Q: The target is the ferredoxin subunit of a bifunctional 3-phenylpropionate/cinnamic acid dioxygenase from Actinomycetes: MADIDTWIVACSTDDLDPGSGLKIAGTCPPIAVFNVEGEYFAIDDTCSHAEYSLSEGYVDGDTVECELHFATFSVRTGEALTAPATDPVGTYPVRLEDGHIHVAAAQRCVIARSRI

The starting design is an 81-residue minibinder: SNLSDEEIIAILRVLYERYKKAKSEREKAELEREMEVYLNQYVERHRAYREHYERLLRRKAHNEEDRRKVLRFMVRKVLRQ

Predicted structure:
Amino acid sequence: MADIDTWIVACSTDDLDPGSGLKIAGTCPPIAVFNVEGEYFAIDDTCSHAEYSLSEGYVDGDTVECELHFATFSVRTGEALTAPATDPVGTYPVRLEDGHIHVAAAQRCVIARSRI
Amino acid sequence: SNLSDEEIIAILRVLYERYKKAKSEREKAELEREMEVYLNQYVERHRAYREHYERLLRRKAHNEEDRRKVLRFMVRKVLRQ
């Protein structure tokens, strides 16, 4: 049990269209949230094969494709589905509350940006 | 004469917001055709975007609905930079 698990507000549901993903601000490691036909899933944003943002990848159903080498991952389970990726990405609990998407993450390297 | 990158992005933003609020498939299709005009102008000037768009069309677009999905993905990609 992680006493330091924190529910982070990812975005309003209005900000995350069906069939798209969004990188959550301020998480470490970076987390992406995806809208699969009204269901929401959270995975690591960094492709396990190459340092590319999965939130910017092409989404087809419940899979996302890294644009560099076409590695694909399940947004539901984080599993690597096609070569060249072999390692899964992490997944995170999601809940919907009052029109906002919340993600539970245990921060590992969070460096909160100062708002100067 | 020619629209700047910033003007194209502003037009795409307006069209995409209207697309999200559109209720009929006819209106959605019309907005997608408009977005395609401006997306094509943008990718003509930006090789990485053009190559990405062409690659997705080749790999993913097996019917008209797939093609429309690729179009919307590319519009969102332009709008998020």
């Amino acid at each position: 049990m992680a006493d330091i698990d924190t529910w982070i507000v990812a975005c309003s549901t209005d900000d995350l269209d069906p069939g798209s993903g969004l990188k959550i601000a301020g998480t470490c490691p970076p987390i992406a949230v995806f809208n699969v036909e009204g269901e929401y899933f959270a995975i690591d944003d960094t492709c396990s094969h190459a340092e590319y943002s999965l939130s910017e990848g092409y989404v087809d159903g419940d899979t996302v494709e890294c644009e560099l080498h076409f590695a694909t991952f399940s947004v539901r389970t984080g599993e690597a589905l096609t070569a060249p990726a072999t390692d899964p990405v992490g997944t995170y609990p999601v809940r919907l509350e009052d029109g906002h998407i919340h993600v539970a993450a245990a921060q590992r390297c969070v460096i909160a940006r100062s708002r100067i | 004469s020619n629209l700047s990158d910033e003007e194209i992005i502003a037009i795409l933003r307006v069209l995409y917001e209207r697309y999200k609020k559109a209720k009929s498939e006819r209106e959605k299709a019309e907005l997608e055709r408009e977005m395609e005009v401006y997306l094509n102008q943008y990718v003509e000037r930006h090789r990485a975007y053009r190559e990405h768009y062409e690659r997705l069309l080749r790999r993913k677009a097996h019917n008209e609905e797939d093609r429309r999905k690729v179009l919307r993905f590319m519009v969102r990609k332009v709008l998020r930079q």

Where do they meet?

A: Binder helices 3 and 4 cover target Y58 and F70 and the acidic E56, E65 and E67, while helix 1 reaches target D17. All structures and binding effects here are computed estimates that await experimental confirmation.

Q: In the first round, would K20→F with R59→Q be expected to raise or lower binding?

A: Raise it, most likely, so both carry forward. In helix 1, F20 replaces a salt bridge to target D17 with packing against D17 and P18. In helix 3, Q59 lets go of target E65 and F70, but binder R55 picks up a salt bridge to E65. Neither mutation can be credited alone.

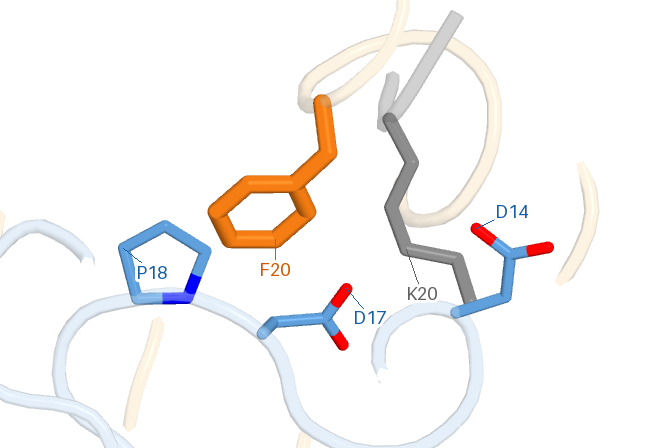
K20→F beside target D14, D17 and P18, with the old side chain gray, the new one orange and target residues blue. Here and below, any dashes link polar atoms that lie close in one sampled model; the text follows the consensus of the predictions, so the two can differ.

Q: Do E51→M, H52→L and K60→Y, all in helix 3, loosen the hold?

A: Yes, the predicted hold is far weaker, with no reliable placement on the target. Binder E51 has no lasting contact to lose, but H52 rests against target E67, and K60 against Y58 while pairing with E65. The responsible mutation is unclear, and the running best stays.

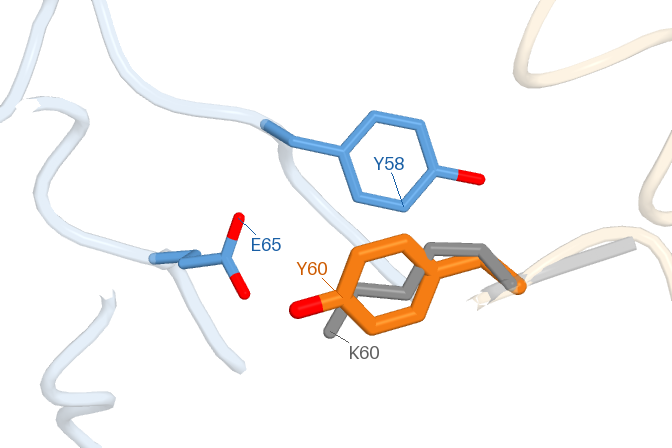
K60→Y overlaid on the earlier pose, with target Y58 and E65.

Q: Can a variant with H52→N, Q59→R and K60→Y out-bind the running best?

A: It is predicted to, and all three are kept. N52 turns packing on target E67 into a hydrogen bond. R59 regains its salt bridge to E65 and hydrogen-bonds to the target F70 backbone. Y60 trades lysine's salt bridge for a hydrogen bond to E65 and lies across target Y58, D60 and E65, though binder K69 loses a salt bridge to D60. Tyrosine can evidently fit here, but the credit is shared.

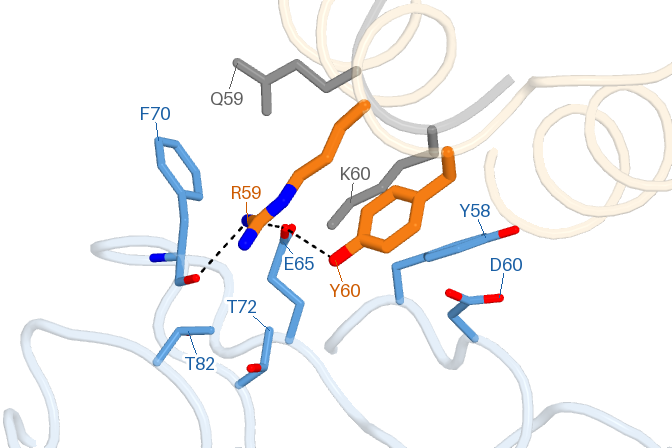
K60→Y and Q59→R among target Y58, D60, E65, F70, T72 and T82.

Q: Does Y60→W outperform the running best?

A: No, predicted binding is on par, so Y60 stays. Tryptophan, another aromatic hydrogen-bond donor, keeps tyrosine's contacts and also reaches target T72. Binder D66 now sits near target D60, however, and their like charges may offset any gain.

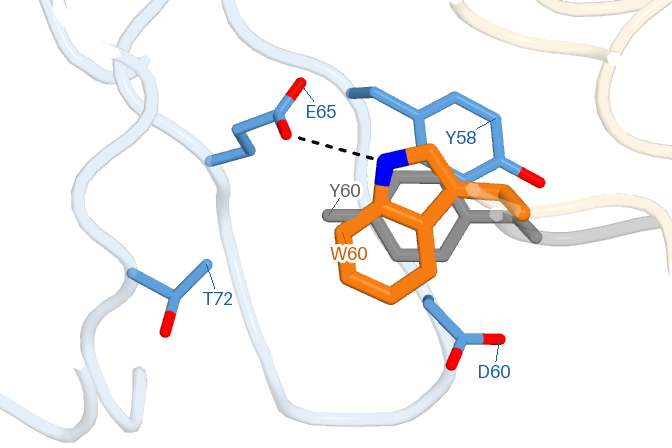
Y60→W with target Y58, D60, E65 and T72.

Q: Is R80→F, in helix 4, enhancing, neutral or detrimental to predicted affinity?

A: Detrimental, by prediction, so R80 stays. Arginine hydrogen-bonds to the backbone of target G21. A phenyl ring cannot donate that bond and finds no lasting contact in its place.

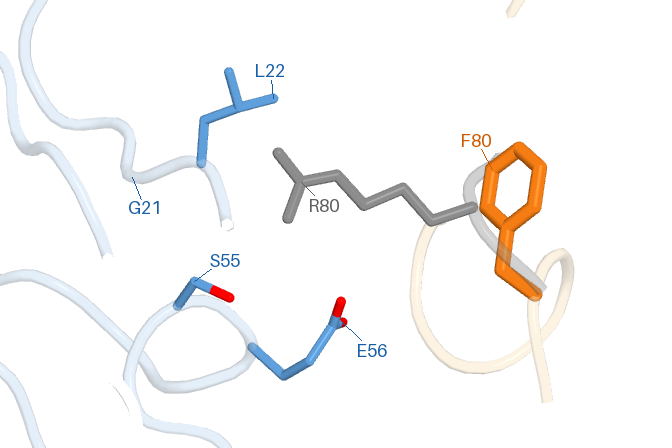
R80→F near target G21, L22, S55 and E56.

Q: How do F20→H, L56→F and K77→Y rate together?

A: Very harmful, most likely, and they are dropped. H20 loses target D17 and P18, while F56 keeps target Y58 and adds E65. In helix 4, Y77 packs against target E67 and L68, giving up salt bridges to E56 and E67 and a bond to E56's backbone. Binder K69 and R76 gain contacts, but Y16, R59 and R76 each lose one. Removing a positive charge between two acids is a plausible cost, though not isolated.

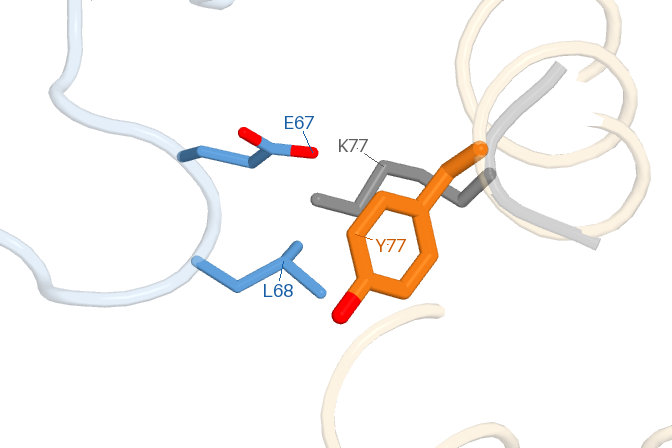
K77→Y with target E67 and L68, the old binder overlaid on the new pose.

Q: Would K69→F, V70→Y and R80→T in helix 4 be expected to raise or lower binding?

A: Lower it greatly, the prediction says, with no dependable pose, so none is kept. Binder K69 only grazes target Y58, whereas V70 packs against it. Two added rings might crowd that spot, and threonine is probably too short to reach target G21 as R80 does.

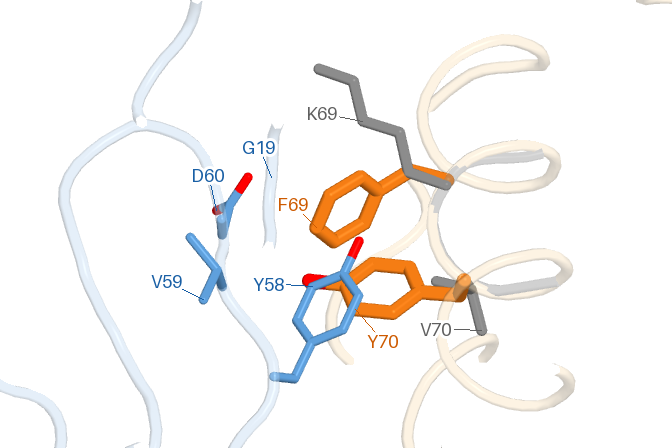
K69→F and V70→Y overlaid on the earlier pose, with target G19, Y58, V59 and D60.

Q: Does Y60→Q weaken the hold?

A: Yes, sharply in the prediction, so tyrosine remains. Glutamine still touches target Y58 and hydrogen-bonds to E65, but stops packing on D60 and E65, and binder R59 loses its bond to the target F70 backbone. Since tryptophan is tolerated, a broad ring seems to supply something the hydrogen bond alone cannot.

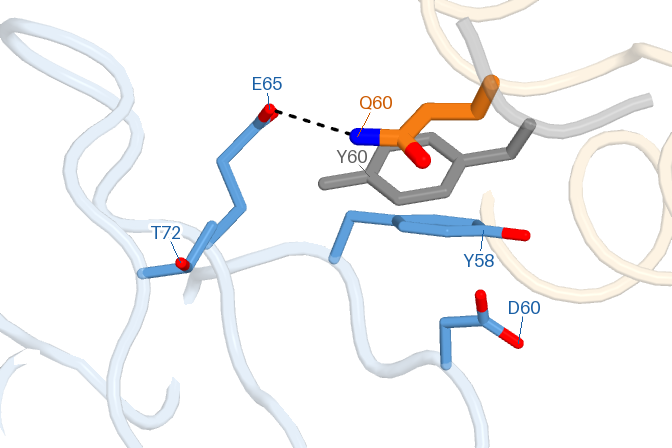
Y60→Q with target Y58, D60, E65 and T72.

Q: Can Y16→M, in helix 1, out-bind the running best?

A: No, it is predicted to fall short and is set aside. Methionine lacks the hydroxyl that bonds to target D17. Binder R76 and R80 also lose hold of target S20 and G21, suggesting that Y16 helps seat this edge of the interface.

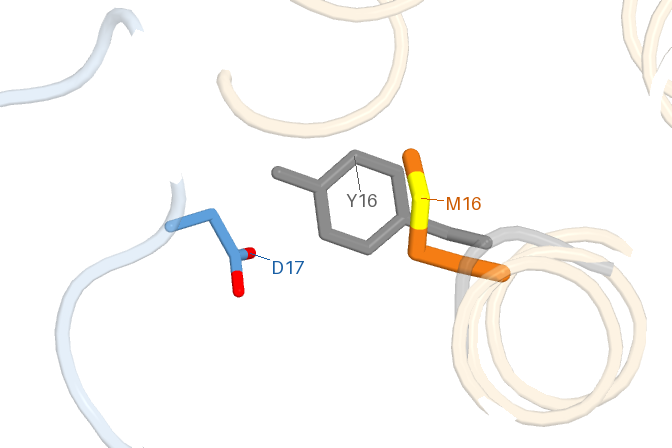
Y16→M beside target D17.

Q: Does V70→S outperform the running best?

A: No, its computed binding is far worse, so V70 stays. Serine replaces packing against target Y58 with a hydrogen bond to it, and binder R59 again loses its backbone bond. Nonpolar cover for the Y58 ring appears more valuable than a polar partner.

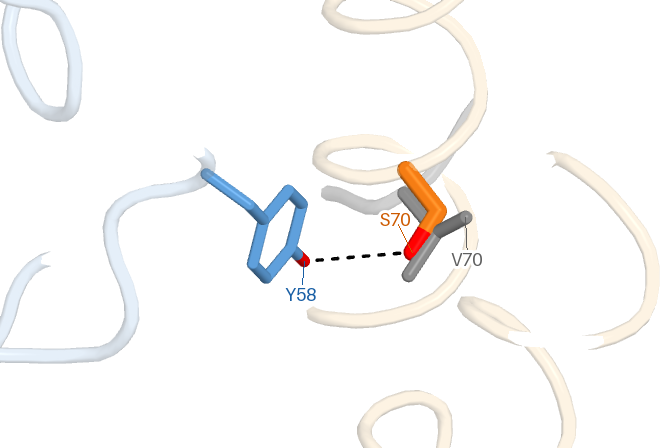
V70→S beside target Y58.

Q: How would you classify the effect of R59→E with R80→A on computed affinity?

A: Strongly detrimental, as modelled, with no trustworthy pose, and both are discarded. Binder E59 would put a negative charge where arginine pairs with target E65, inviting repulsion. Alanine cannot make R80's bond to target G21. Either could contribute.

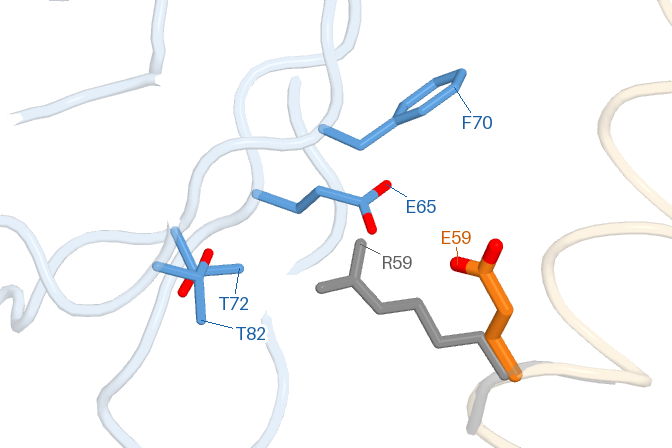
R59→E overlaid on the earlier pose, with target E65, F70, T72 and T82.

Q: What is the rating for K69→I, V70→S and R80→K?

A: Severely harmful, most likely, so the running best stands. No convincing pose emerges. Serine in place of V70's packing on target Y58 is already costly alone, so little can be learned about replacing K69's glancing contact, or about lysine taking over R80's bond to target G21.

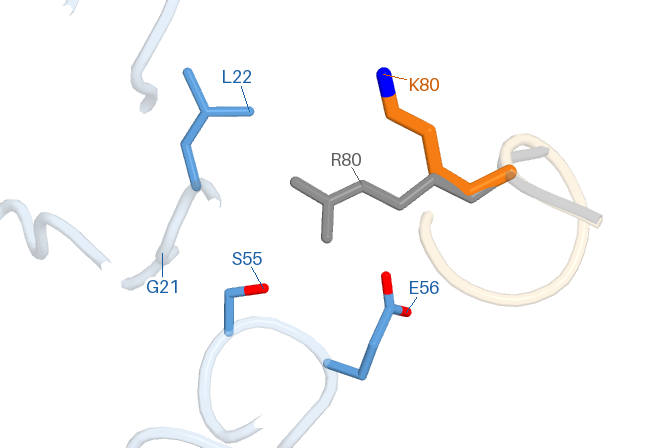
R80→K overlaid on the earlier pose, with target G21, L22, S55 and E56.

Q: Are F20→Y, N52→S and L56→E predicted to raise or lower binding?

A: Lower it by a wide margin, most likely, leaving the placement uncertain, and none carries forward. Tyrosine adds a hydroxyl to the ring on target D17 and P18, and serine may be too short for N52's bond to E67. Glutamate replaces the binder's leucine on target Y58, bringing negative charge to an acidic surface. That looks the likeliest problem, but it is not tested alone.

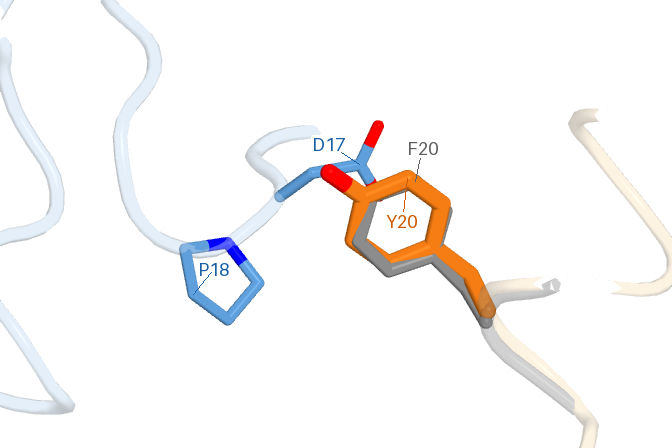
F20→Y overlaid on the earlier pose, with target D17 and P18.

Q: Do Y16→N, R55→Y and L56→I reduce the hold?

A: Yes, the expected hold is greatly reduced, so they are left behind. N16 loses target D17. Y55 still packs on target F70 but exchanges the E65 salt bridge for a hydrogen bond, and I56 stays on Y58. The pose shifts, and binder F20, R59 and R76 each lose a contact, so the damage cannot be traced to one position.

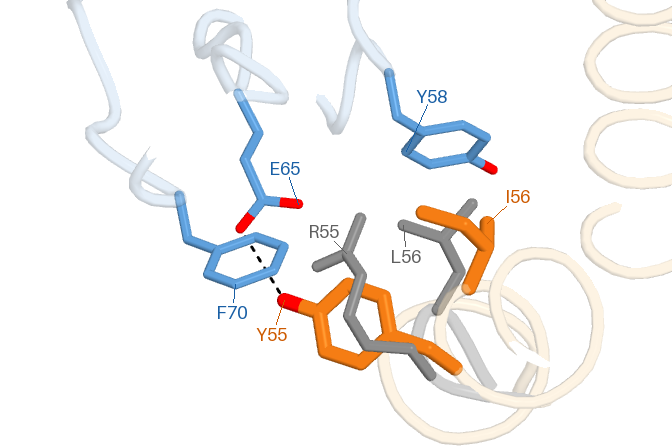
R55→Y and L56→I with target Y58, E65 and F70.

Q: Can F73→H, in helix 4, out-bind the running best?

A: It can, by prediction, and it becomes the running best. Histidine packs against target G57 and Y58 just as phenylalanine does, so the contacts do not explain the gain. A smaller, more polar ring may suit a spot near target E56.

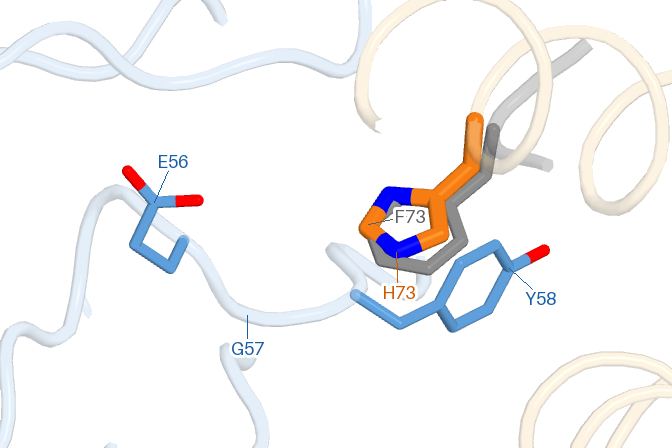
F73→H with target E56, G57 and Y58.

Q: Does a variant with R59→A, D66→L and R80→D outperform the running best?

A: No, it is predicted to do far worse, without a credible pose, and is dropped. Alanine removes R59's links to target E65 and F70, and aspartate cannot donate R80's bond to G21. Binder D66, in helix 4, only brushes target Y58, and any effect of leucine there cannot be separated from the loss of both arginines.

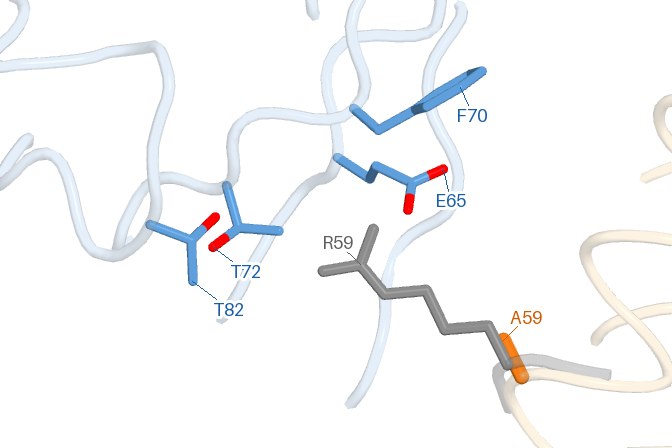
R59→A overlaid on the earlier pose, with target E65, F70, T72 and T82.

Q: Which design is best overall?

A: The one carrying K20→F, H52→N, K60→Y and F73→H, with R59 restored. Its interface is confidently modelled, and its predicted binding is far better than the starting design's: SNLSDEEIIAILRVLYERYFKAKSEREKAELEREMEVYLNQYVERHRAYRENYERLLRRYAHNEEDRRKVLRHMVRKVLRQ

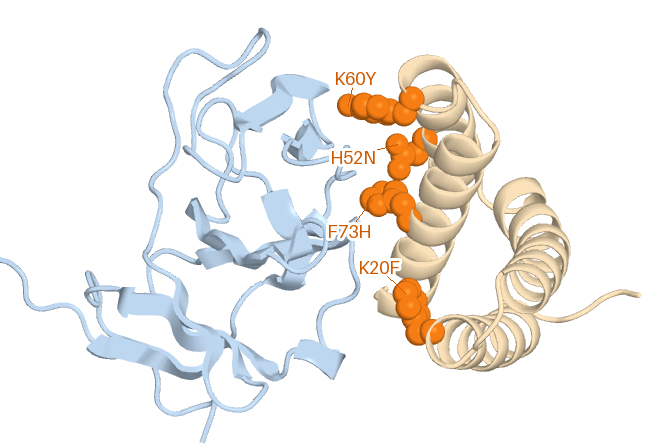
The final complex, with the target pale blue, the binder pale orange and side chains that differ from the start as orange spheres.

Q: What does this target want from a binder?

A: The predictions favor surrounding target Y58 with nonpolar L56 and V70, histidine at binder position 73, and tyrosine or tryptophan at 60. Target D17, P18 and G21 suit a hydrogen-bonding Y16, a packing F20 and a long donor such as R80. Binder R55 and R59 pair with target E65, K77 pairs with E56 and E67, and N52 bonds to E67, although the evidence for these and for F20 and L56 comes only from combined mutations.

The predictions disfavor glutamine at binder position 60, serine at 70, methionine at 16 and phenylalanine at 80. Less certainly, they also argue against stripping positive charge from, or adding acids to, the face that meets this acidic site.